Nanobody edits against a Rap1a immunity protein domain

The target is a Rap1a immunity protein domain-containing protein from Alcaligenaceae.

Target sequence: MKLFVPLLSLAALTAQPALAAEPWTGAFWNEQCAPGAGGEASLGCSSFVMGAIDGMRVQSMATKTPLPFCAPGNVSTGRTVELFRQRLASRPQDHGLPAVVILVNALGEAYPCKQ

Starting nanobody binder, numbered sequentially along the chain: QVQLVESGGGLVQAGGSLRLSCAASGSTSNIFLMGWYRQAPGKERELVAAILLKTGEAYYADSVKGRFTISRDNAKNTVYLQMNSLKPEDTAVYYCAAKELGRGREYWGQGTQVTVSS

All structures and binding effects described here are predicted by computation, and none has been measured.

Trial 1. Q: Does Tyr59Glu compromise recognition of the target? A: Yes, predicted recognition is severely compromised. In the starting design, the binder's Tyr59, in CDR2, rests against the target's loop residues Trp24 and Pro98. With glutamate there, no reliable complex emerges. Tryptophan and proline make good partners for an aromatic ring, so a charged side chain is probably a poor substitute. The starting design remains the running best.

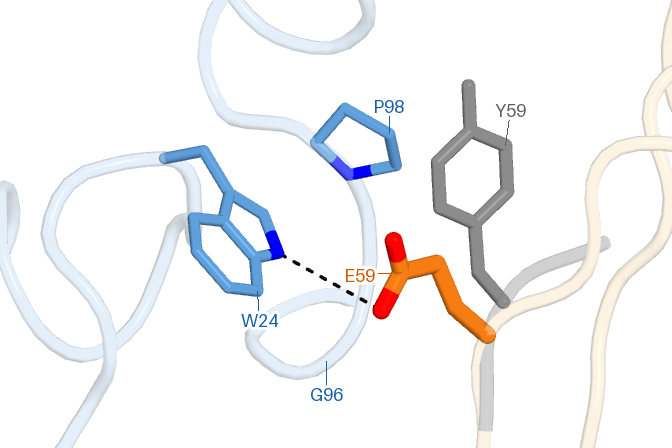
Tyr59Glu is shown with target Trp24, Gly96 and Pro98, with the old side chain gray, the new one orange and target residues blue. Each close-up shows one of several predicted models, with close polar atoms joined by dashes; the discussion ignores those that don't recur across predictions.

Trial 2. Q: Is this a worse binder after Ala50Leu than the running best is? A: Yes, it is predicted to bind far worse. The binder's Ala50, in CDR2, only grazes target Leu97, and the leucine variant cannot be placed on the target with confidence. A light contact need not mean spare room, and the larger side chain may crowd this spot.

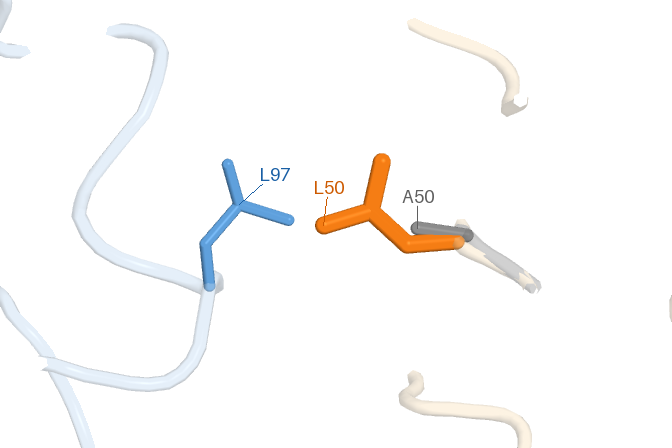
Ala50Leu is shown near target Leu97, with the variant laid onto the earlier design's pose.

Trial 3. Q: In which direction does Leu33Val push predicted binding? A: Sharply downward. The binder's Leu33, in CDR1, lies against target Leu97, whereas the valine variant has no dependable binding position. Valine is also hydrophobic, but it is shorter and branches next to the backbone, so it may fail to reach the target.

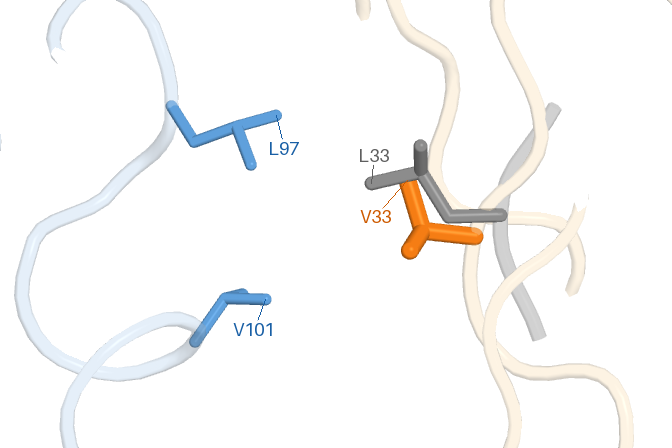
Leu33Val is shown with target Leu97 and Val101.

Trial 4. Q: Judge the variant with Tyr59Phe and Lys99Val: does binding drop? A: Yes, predicted binding drops steeply. The binder's Lys99, in CDR3, forms a salt bridge with target Asp94 and touches Leu97, though it also sits near the like-charged Arg91. Valine cannot make that bridge, while Phe59 keeps its ring but lacks the hydroxyl. The modelled complex becomes uncertain, and either edit could be responsible.

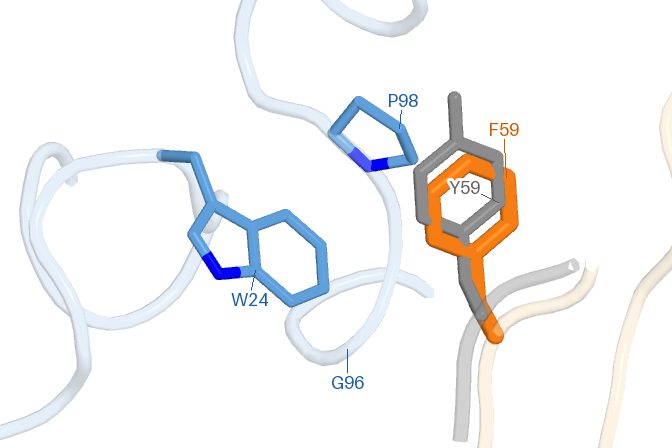
Tyr59Phe is shown with target Trp24, Gly96 and Pro98.

Trial 5. Q: Should the variant with Lys99His, Glu100His, Gly104Trp and Glu106Ile be considered a downgrade from the running best? A: Yes, a large predicted downgrade. These CDR3 edits remove the charged partners of target Asp94 and Arg91, which are binder Lys99 and Glu106. They also alter binder Glu100 and Gly104, which just brush target Asn105 and Arg87, respectively. No convincing pose results. Lost salt bridges and tryptophan's bulk are both plausible causes.

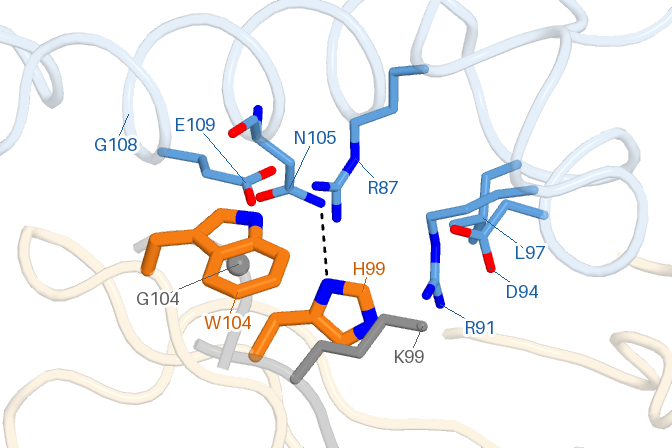
Gly104Trp and Lys99His are shown with target Arg87, Arg91, Asp94, Leu97, Asn105, Gly108 and Glu109.

Trial 6. Q: What is the predicted binding consequence of Leu33Met with Leu101Tyr? A: Improvement. The binder's long, flexible Met33 keeps the contact with target Leu97 and also reaches Val101. In CDR3, binder Leu101 lies on target Pro68 and Val104, whereas Tyr101 lies on Leu67 and Pro68 and hydrogen-bonds to the Pro66 backbone. Binder Gly102 gives up a hydrogen bond to target Asn105 and gains backbone bonds to Pro68 and Cys113. Either edit may contribute, and both carry forward in the new running best.

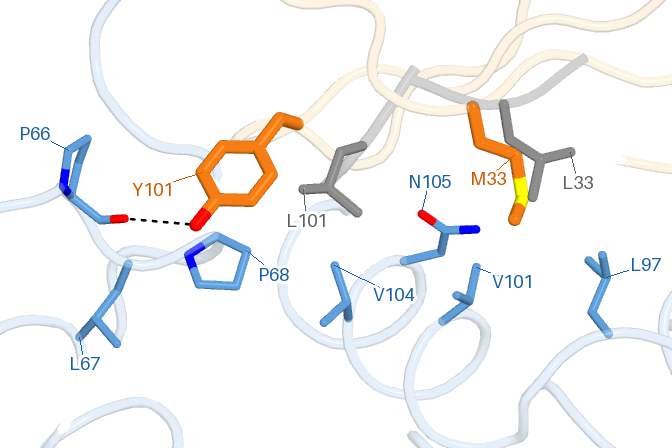
Leu101Tyr and Leu33Met are shown with target Pro66, Leu67, Pro68, Leu97, Val101, Val104 and Asn105.

Trial 7. Q: Does Gly102Tyr compromise recognition of the target? A: Yes, predicted recognition is compromised. The binder's Tyr102 keeps glycine's backbone bonds and adds packing against target Pro66, Leu67, Pro68, Cys113 and Gln115. However, binder Tyr101 loses its hold on target Pro66 and Leu67. The neighboring rings appear to compete for the same stretch of loop.

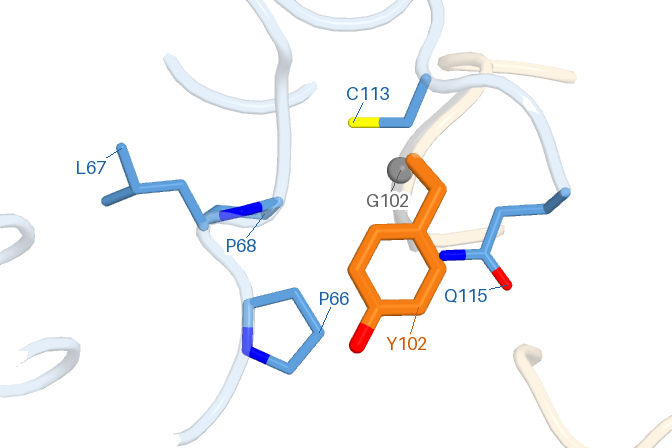
Gly102Tyr is shown with target Pro66, Leu67, Pro68, Cys113 and Gln115.

Trial 8. Q: Is this a worse binder after Phe32Tyr than the running best is? A: Yes, it is predicted to bind much worse. In CDR1, the binder's Phe32 sits against Val101 on a target helix. Tyr32 trades that contact for a hydrogen bond to target Asn105, and binder Glu106 gains a salt bridge to target Arg87. In this setting, the polar gains apparently do not repay the lost hydrophobic packing.

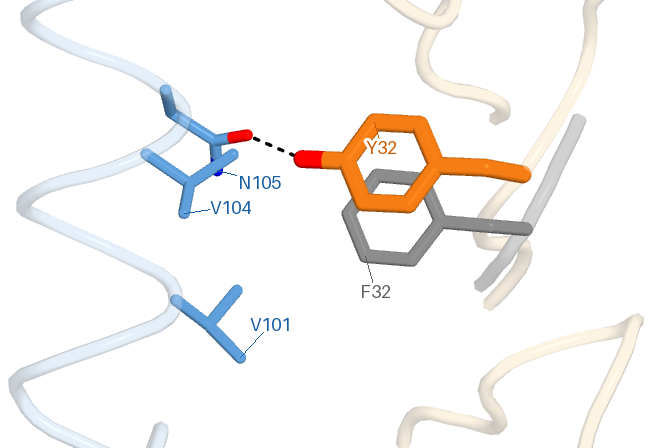
Phe32Tyr is shown with target Val101, Val104 and Asn105.

Trial 9. Q: In which direction does Tyr101Leu push predicted binding? A: Downward. Restoring the binder's leucine recovers contact with target Val104 but forfeits Leu67 and the hydrogen bond to Pro66. Binder Gly102 switches its backbone bonds from target Pro68 and Cys113 to Asn105, Gly108 and Glu109. Since Met33 is unchanged, this isolates a benefit of Tyr101 in this design, probably from engaging the proline-rich loop.

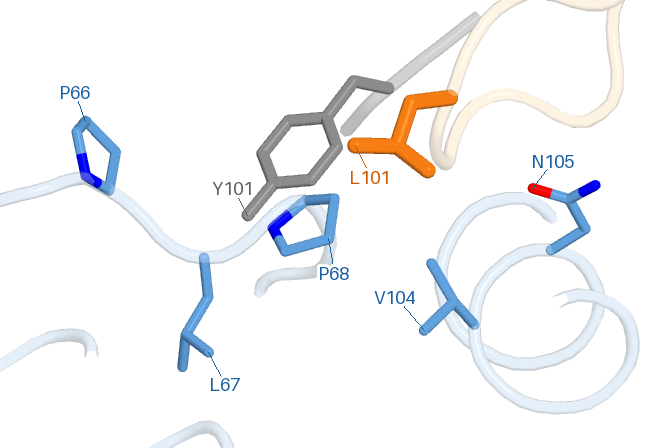
Tyr101Leu is shown with target Pro66, Leu67, Pro68, Val104 and Asn105.

Trial 10. Q: Judge the Tyr59Asn variant: does binding drop? A: Yes, predicted binding drops a long way. Asparagine is short and polar, with no ring to lay against target Trp24 and Pro98, and the binder's placement becomes unreliable. As it is neutral, the result suggests that glutamate's problem in trial 1 went beyond charge.

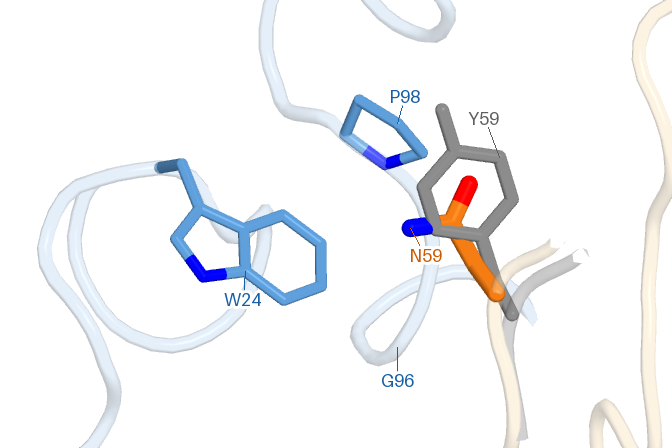
Tyr59Asn is shown with target Trp24, Gly96 and Pro98.

Trial 11. Q: Is the variant with Gly102Phe and Arg103Lys a downgrade from the running best? A: Yes, a predicted downgrade. The binder's Phe102 keeps glycine's backbone bonds and covers target Pro66, Leu67, Pro68 and Cys113, but binder Tyr101 again loses Pro66 and Leu67. Binder Arg103 leans on target Pro112 and Gln115, while Lys103 only skims that area. Competing rings and looser packing could both matter.

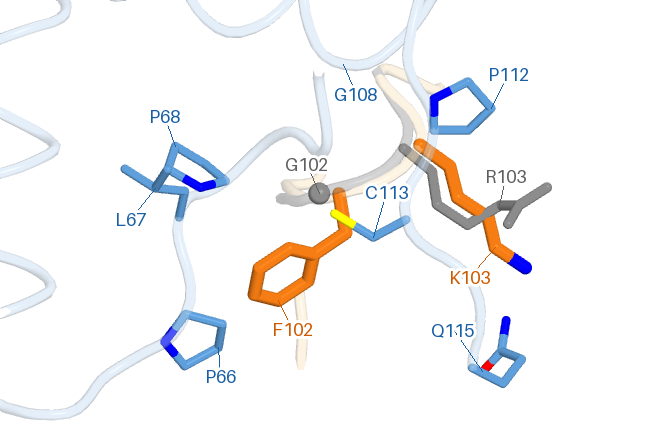
Gly102Phe and Arg103Lys are shown with target Pro66, Leu67, Pro68, Gly108, Pro112, Cys113 and Gln115.

Trial 12. Q: What does Leu52Phe bring to predicted binding? A: Improvement. The binder's Leu52, in CDR2, has no lasting contact with the target, but Phe52 reaches target Val101. The larger ring probably buries more of this hydrophobic spot, enough to outweigh binder Met33 losing touch with target Leu97. Phe52 joins the running best.

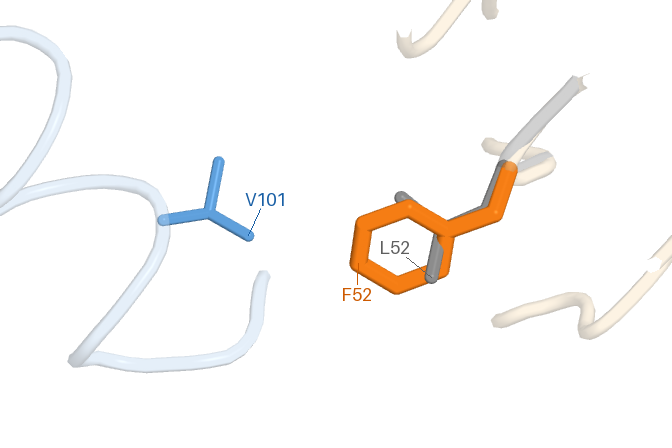
Leu52Phe is shown with target Val101.

Trial 13. Q: Do Phe32Tyr, Tyr101Leu, Gly102Tyr and Glu106Asp together compromise recognition of the target? A: No, predicted recognition improves. Binder Tyr32 again exchanges target Val101 for a hydrogen bond to Asn105. Binder Leu101 touches just target Pro68, while binder Tyr102 covers Pro66, Leu67, Pro68 and Cys113, keeping the backbone bond to Cys113. Binder Asp106 bridges to both target Arg87 and Arg91, where glutamate pairs only with Arg91. Elsewhere, binder Met33 regains target Leu97, binder Arg45 meets target Gln93, and binder Arg103 makes a backbone bond to target Glu109. The first three edits each lost ground alone, before Phe52 was present. Plausibly, Phe52 now compensates at target Val101, and Leu101 leaves the loop to Tyr102. No single edit can take the credit, and all four enter the running best.

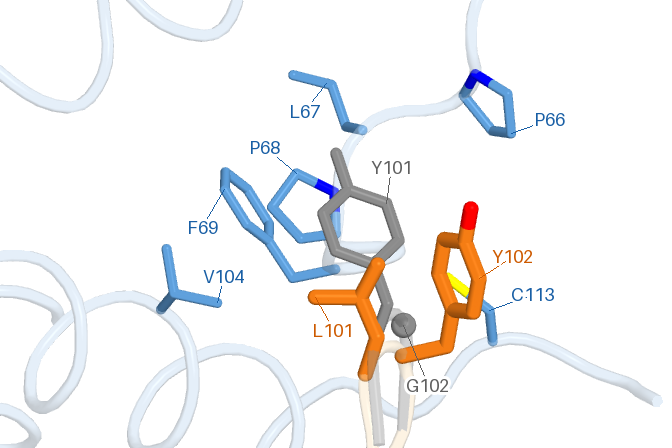
Gly102Tyr and Tyr101Leu are shown with target Pro66, Leu67, Pro68, Phe69, Val104 and Cys113.

Trial 14. Q: Is this a worse binder after Tyr102Arg than the running best is? A: No, it is predicted to bind about the same. Like tyrosine, the binder's Arg102 lies along target Pro66, Pro68 and Cys113. It replaces packing on target Leu67 with a hydrogen bond to that residue's backbone, and adds a backbone bond to Pro68. A long side chain with a polar tip seems able to stand in for the ring. The running best keeps Tyr102.

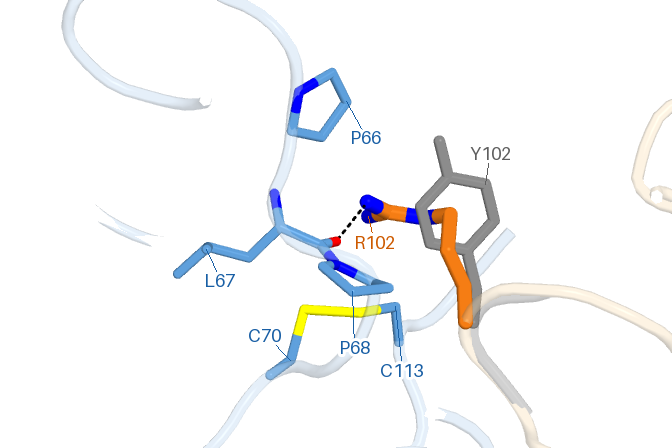
Tyr102Arg is shown with target Pro66, Leu67, Pro68, Cys70 and Cys113.

Trial 15. Q: In which direction do Tyr32Lys, Tyr59Asn, Tyr102Arg and Asp106Tyr push predicted binding? A: Steeply downward. The edits replace the binder's partners for target Asn105, for Trp24 and Pro98, for the proline-rich loop, and for Arg87 and Arg91, leaving no trustworthy pose. Arg102 is tolerated alone, whereas Asn59 is damaging alone in trial 10 and may be enough to explain this result.

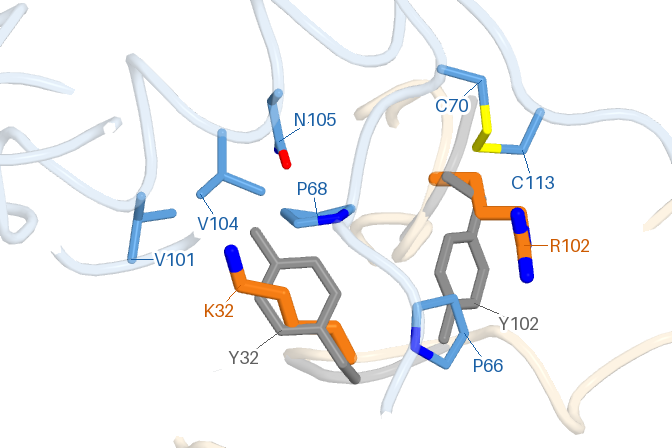
Tyr102Arg and Tyr32Lys, laid onto the earlier design's pose, are shown with target Pro66, Pro68, Cys70, Val101, Val104, Asn105 and Cys113.

Trial 16. Q: Judge the variant with Tyr32Glu and Tyr59Ala: does binding drop? A: Yes, predicted binding drops heavily. Glutamate puts a charge where binder Tyr32 bonds to target Asn105, and alanine strips away the ring that covers target Trp24 and Pro98. The binder has no well-defined placement. This fits the other results at position 59, although Glu32 may share the blame.

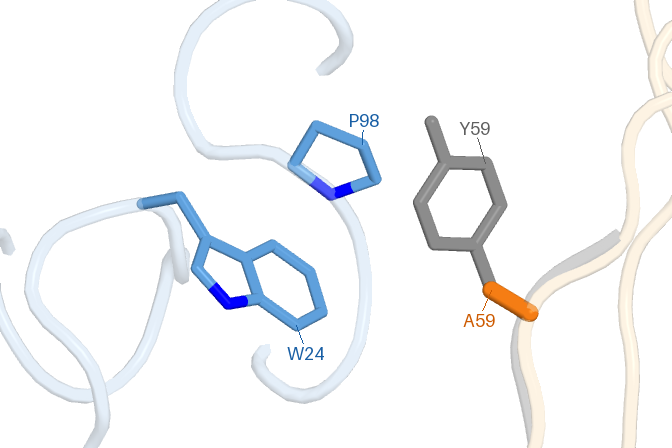
Tyr59Ala, laid onto the earlier design's pose, is shown with target Trp24 and Pro98.

Trial 17. Q: Should the Tyr102Phe variant count as a downgrade from the running best? A: Yes, a predicted downgrade. The binder's Phe102 retains the packing on target Pro66, Leu67, Pro68 and Cys113, and even adds a backbone bond to Pro68, so the contacts do not explain the decline. Since tyrosine and arginine fare alike, a polar tip may be useful here.

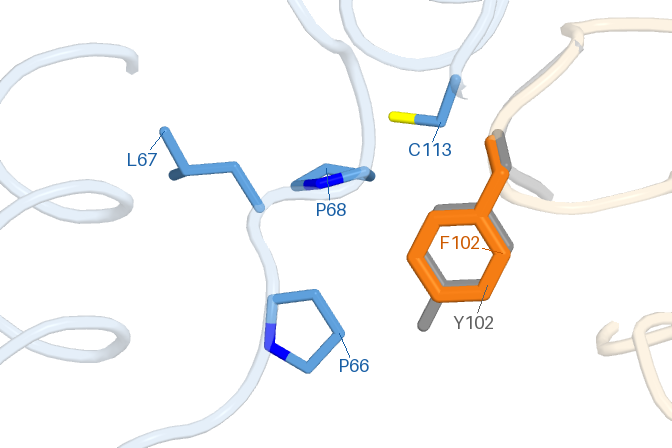
Tyr102Phe is shown with target Pro66, Leu67, Pro68 and Cys113.

Trial 18. Q: What do Lys99Leu and Gly104Leu bring to predicted binding? A: Collapse. In the running best, binder Lys99 bridges to target Asp94 and touches Val101, while the backbone of binder Gly104 hydrogen-bonds to target Arg87. With both leucines, no credible complex is predicted. The first removes a charge pair and the second may crowd or stiffen CDR3, but their effects cannot be separated.

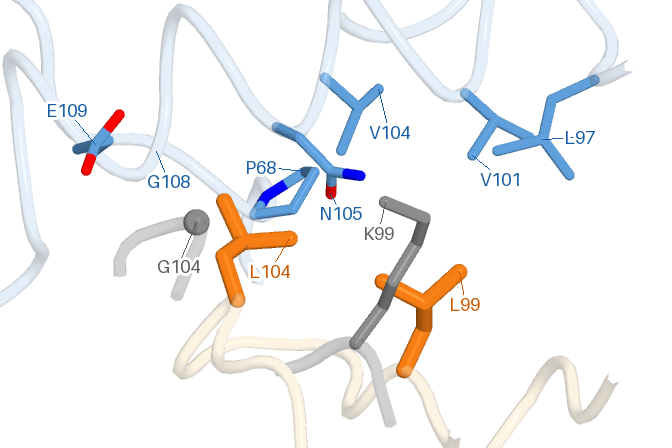
Lys99Leu and Gly104Leu are shown with target Pro68, Leu97, Val101, Val104, Asn105, Gly108 and Glu109.

Trial 19. Q: Do Asn30His and Tyr32Phe compromise recognition of the target? A: Yes, predicted recognition is compromised. In CDR1, the binder's Asn30 grazes target Gln115, and His30 makes no consistent contact. Binder Phe32 returns to target Val101, giving up the hydrogen bond to Asn105. CDR3 also changes: binder Glu100 and Leu101 gain target Asn105 and Val104, respectively, but binder Lys99 loses target Val101, and binder Tyr102 loses target Leu67 and its backbone bond to Cys113. Tyr32 may suit this CDR3 better, though His30 could contribute to the loss.

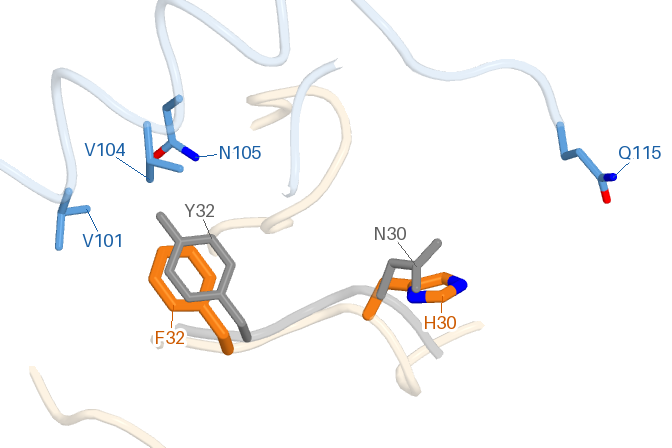
Tyr32Phe and Asn30His are shown with target Val101, Val104, Asn105 and Gln115.

The overall best is the design from trial 13, which has a confidently modelled interface and is predicted to bind far better than the start. It carries Phe32Tyr, Leu33Met, Leu52Phe, Gly102Tyr and Glu106Asp, with position 101 back at leucine.

Final sequence: QVQLVESGGGLVQAGGSLRLSCAASGSTSNIYMMGWYRQAPGKERELVAAIFLKTGEAYYADSVKGRFTISRDNAKNTVYLQMNSLKPEDTAVYYCAAKELYRGRDYWGQGTQVTVSS

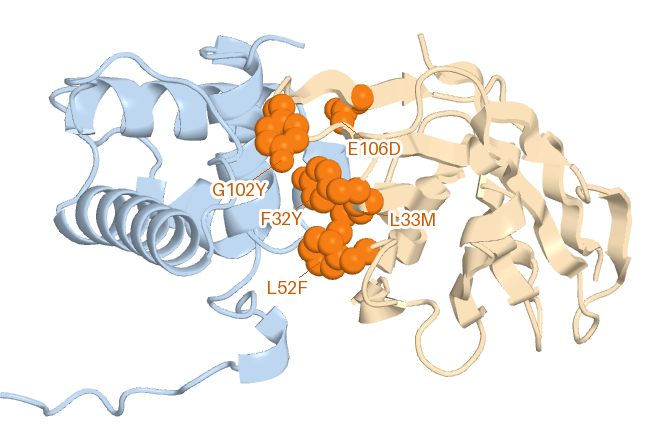
The whole final complex is shown with the target pale blue, the binder pale orange and side chains that differ from the start as orange spheres.

What does this target want from a binder? The predictions favor hydrophobic cover for target Leu97 and Val101, supplied by a long side chain such as Met33 and a ring such as Phe52, with the small Ala50 left in place. They favor Tyr59 against target Trp24 and Pro98, as every variant that changes it fares far worse. The binder's framework residues Tyr37, Arg45 and Leu47 engage the target's stretch from Gln93 to Leu97, though no trial tests them.

On the target's loop from Pro66 to Pro68, the predictions favor one large, polar-tipped side chain: Tyr101 beside Gly102, or, in the final setting, Tyr102 or Arg102 beside Leu101. The best design also pairs binder Lys99 with target Asp94, binder Asp106 with target Arg87 and Arg91, and the backbone of binder Gly104 with Arg87, although these positions are only edited in combination. Binder Tyr32 bonds to target Asn105, but is favored only alongside Phe52 and the revised CDR3.

The predictions argue against valine at binder position 33, leucine at 50, replacing Tyr59, placing rings at both 101 and 102, and combinations that remove Lys99 or enlarge Gly104.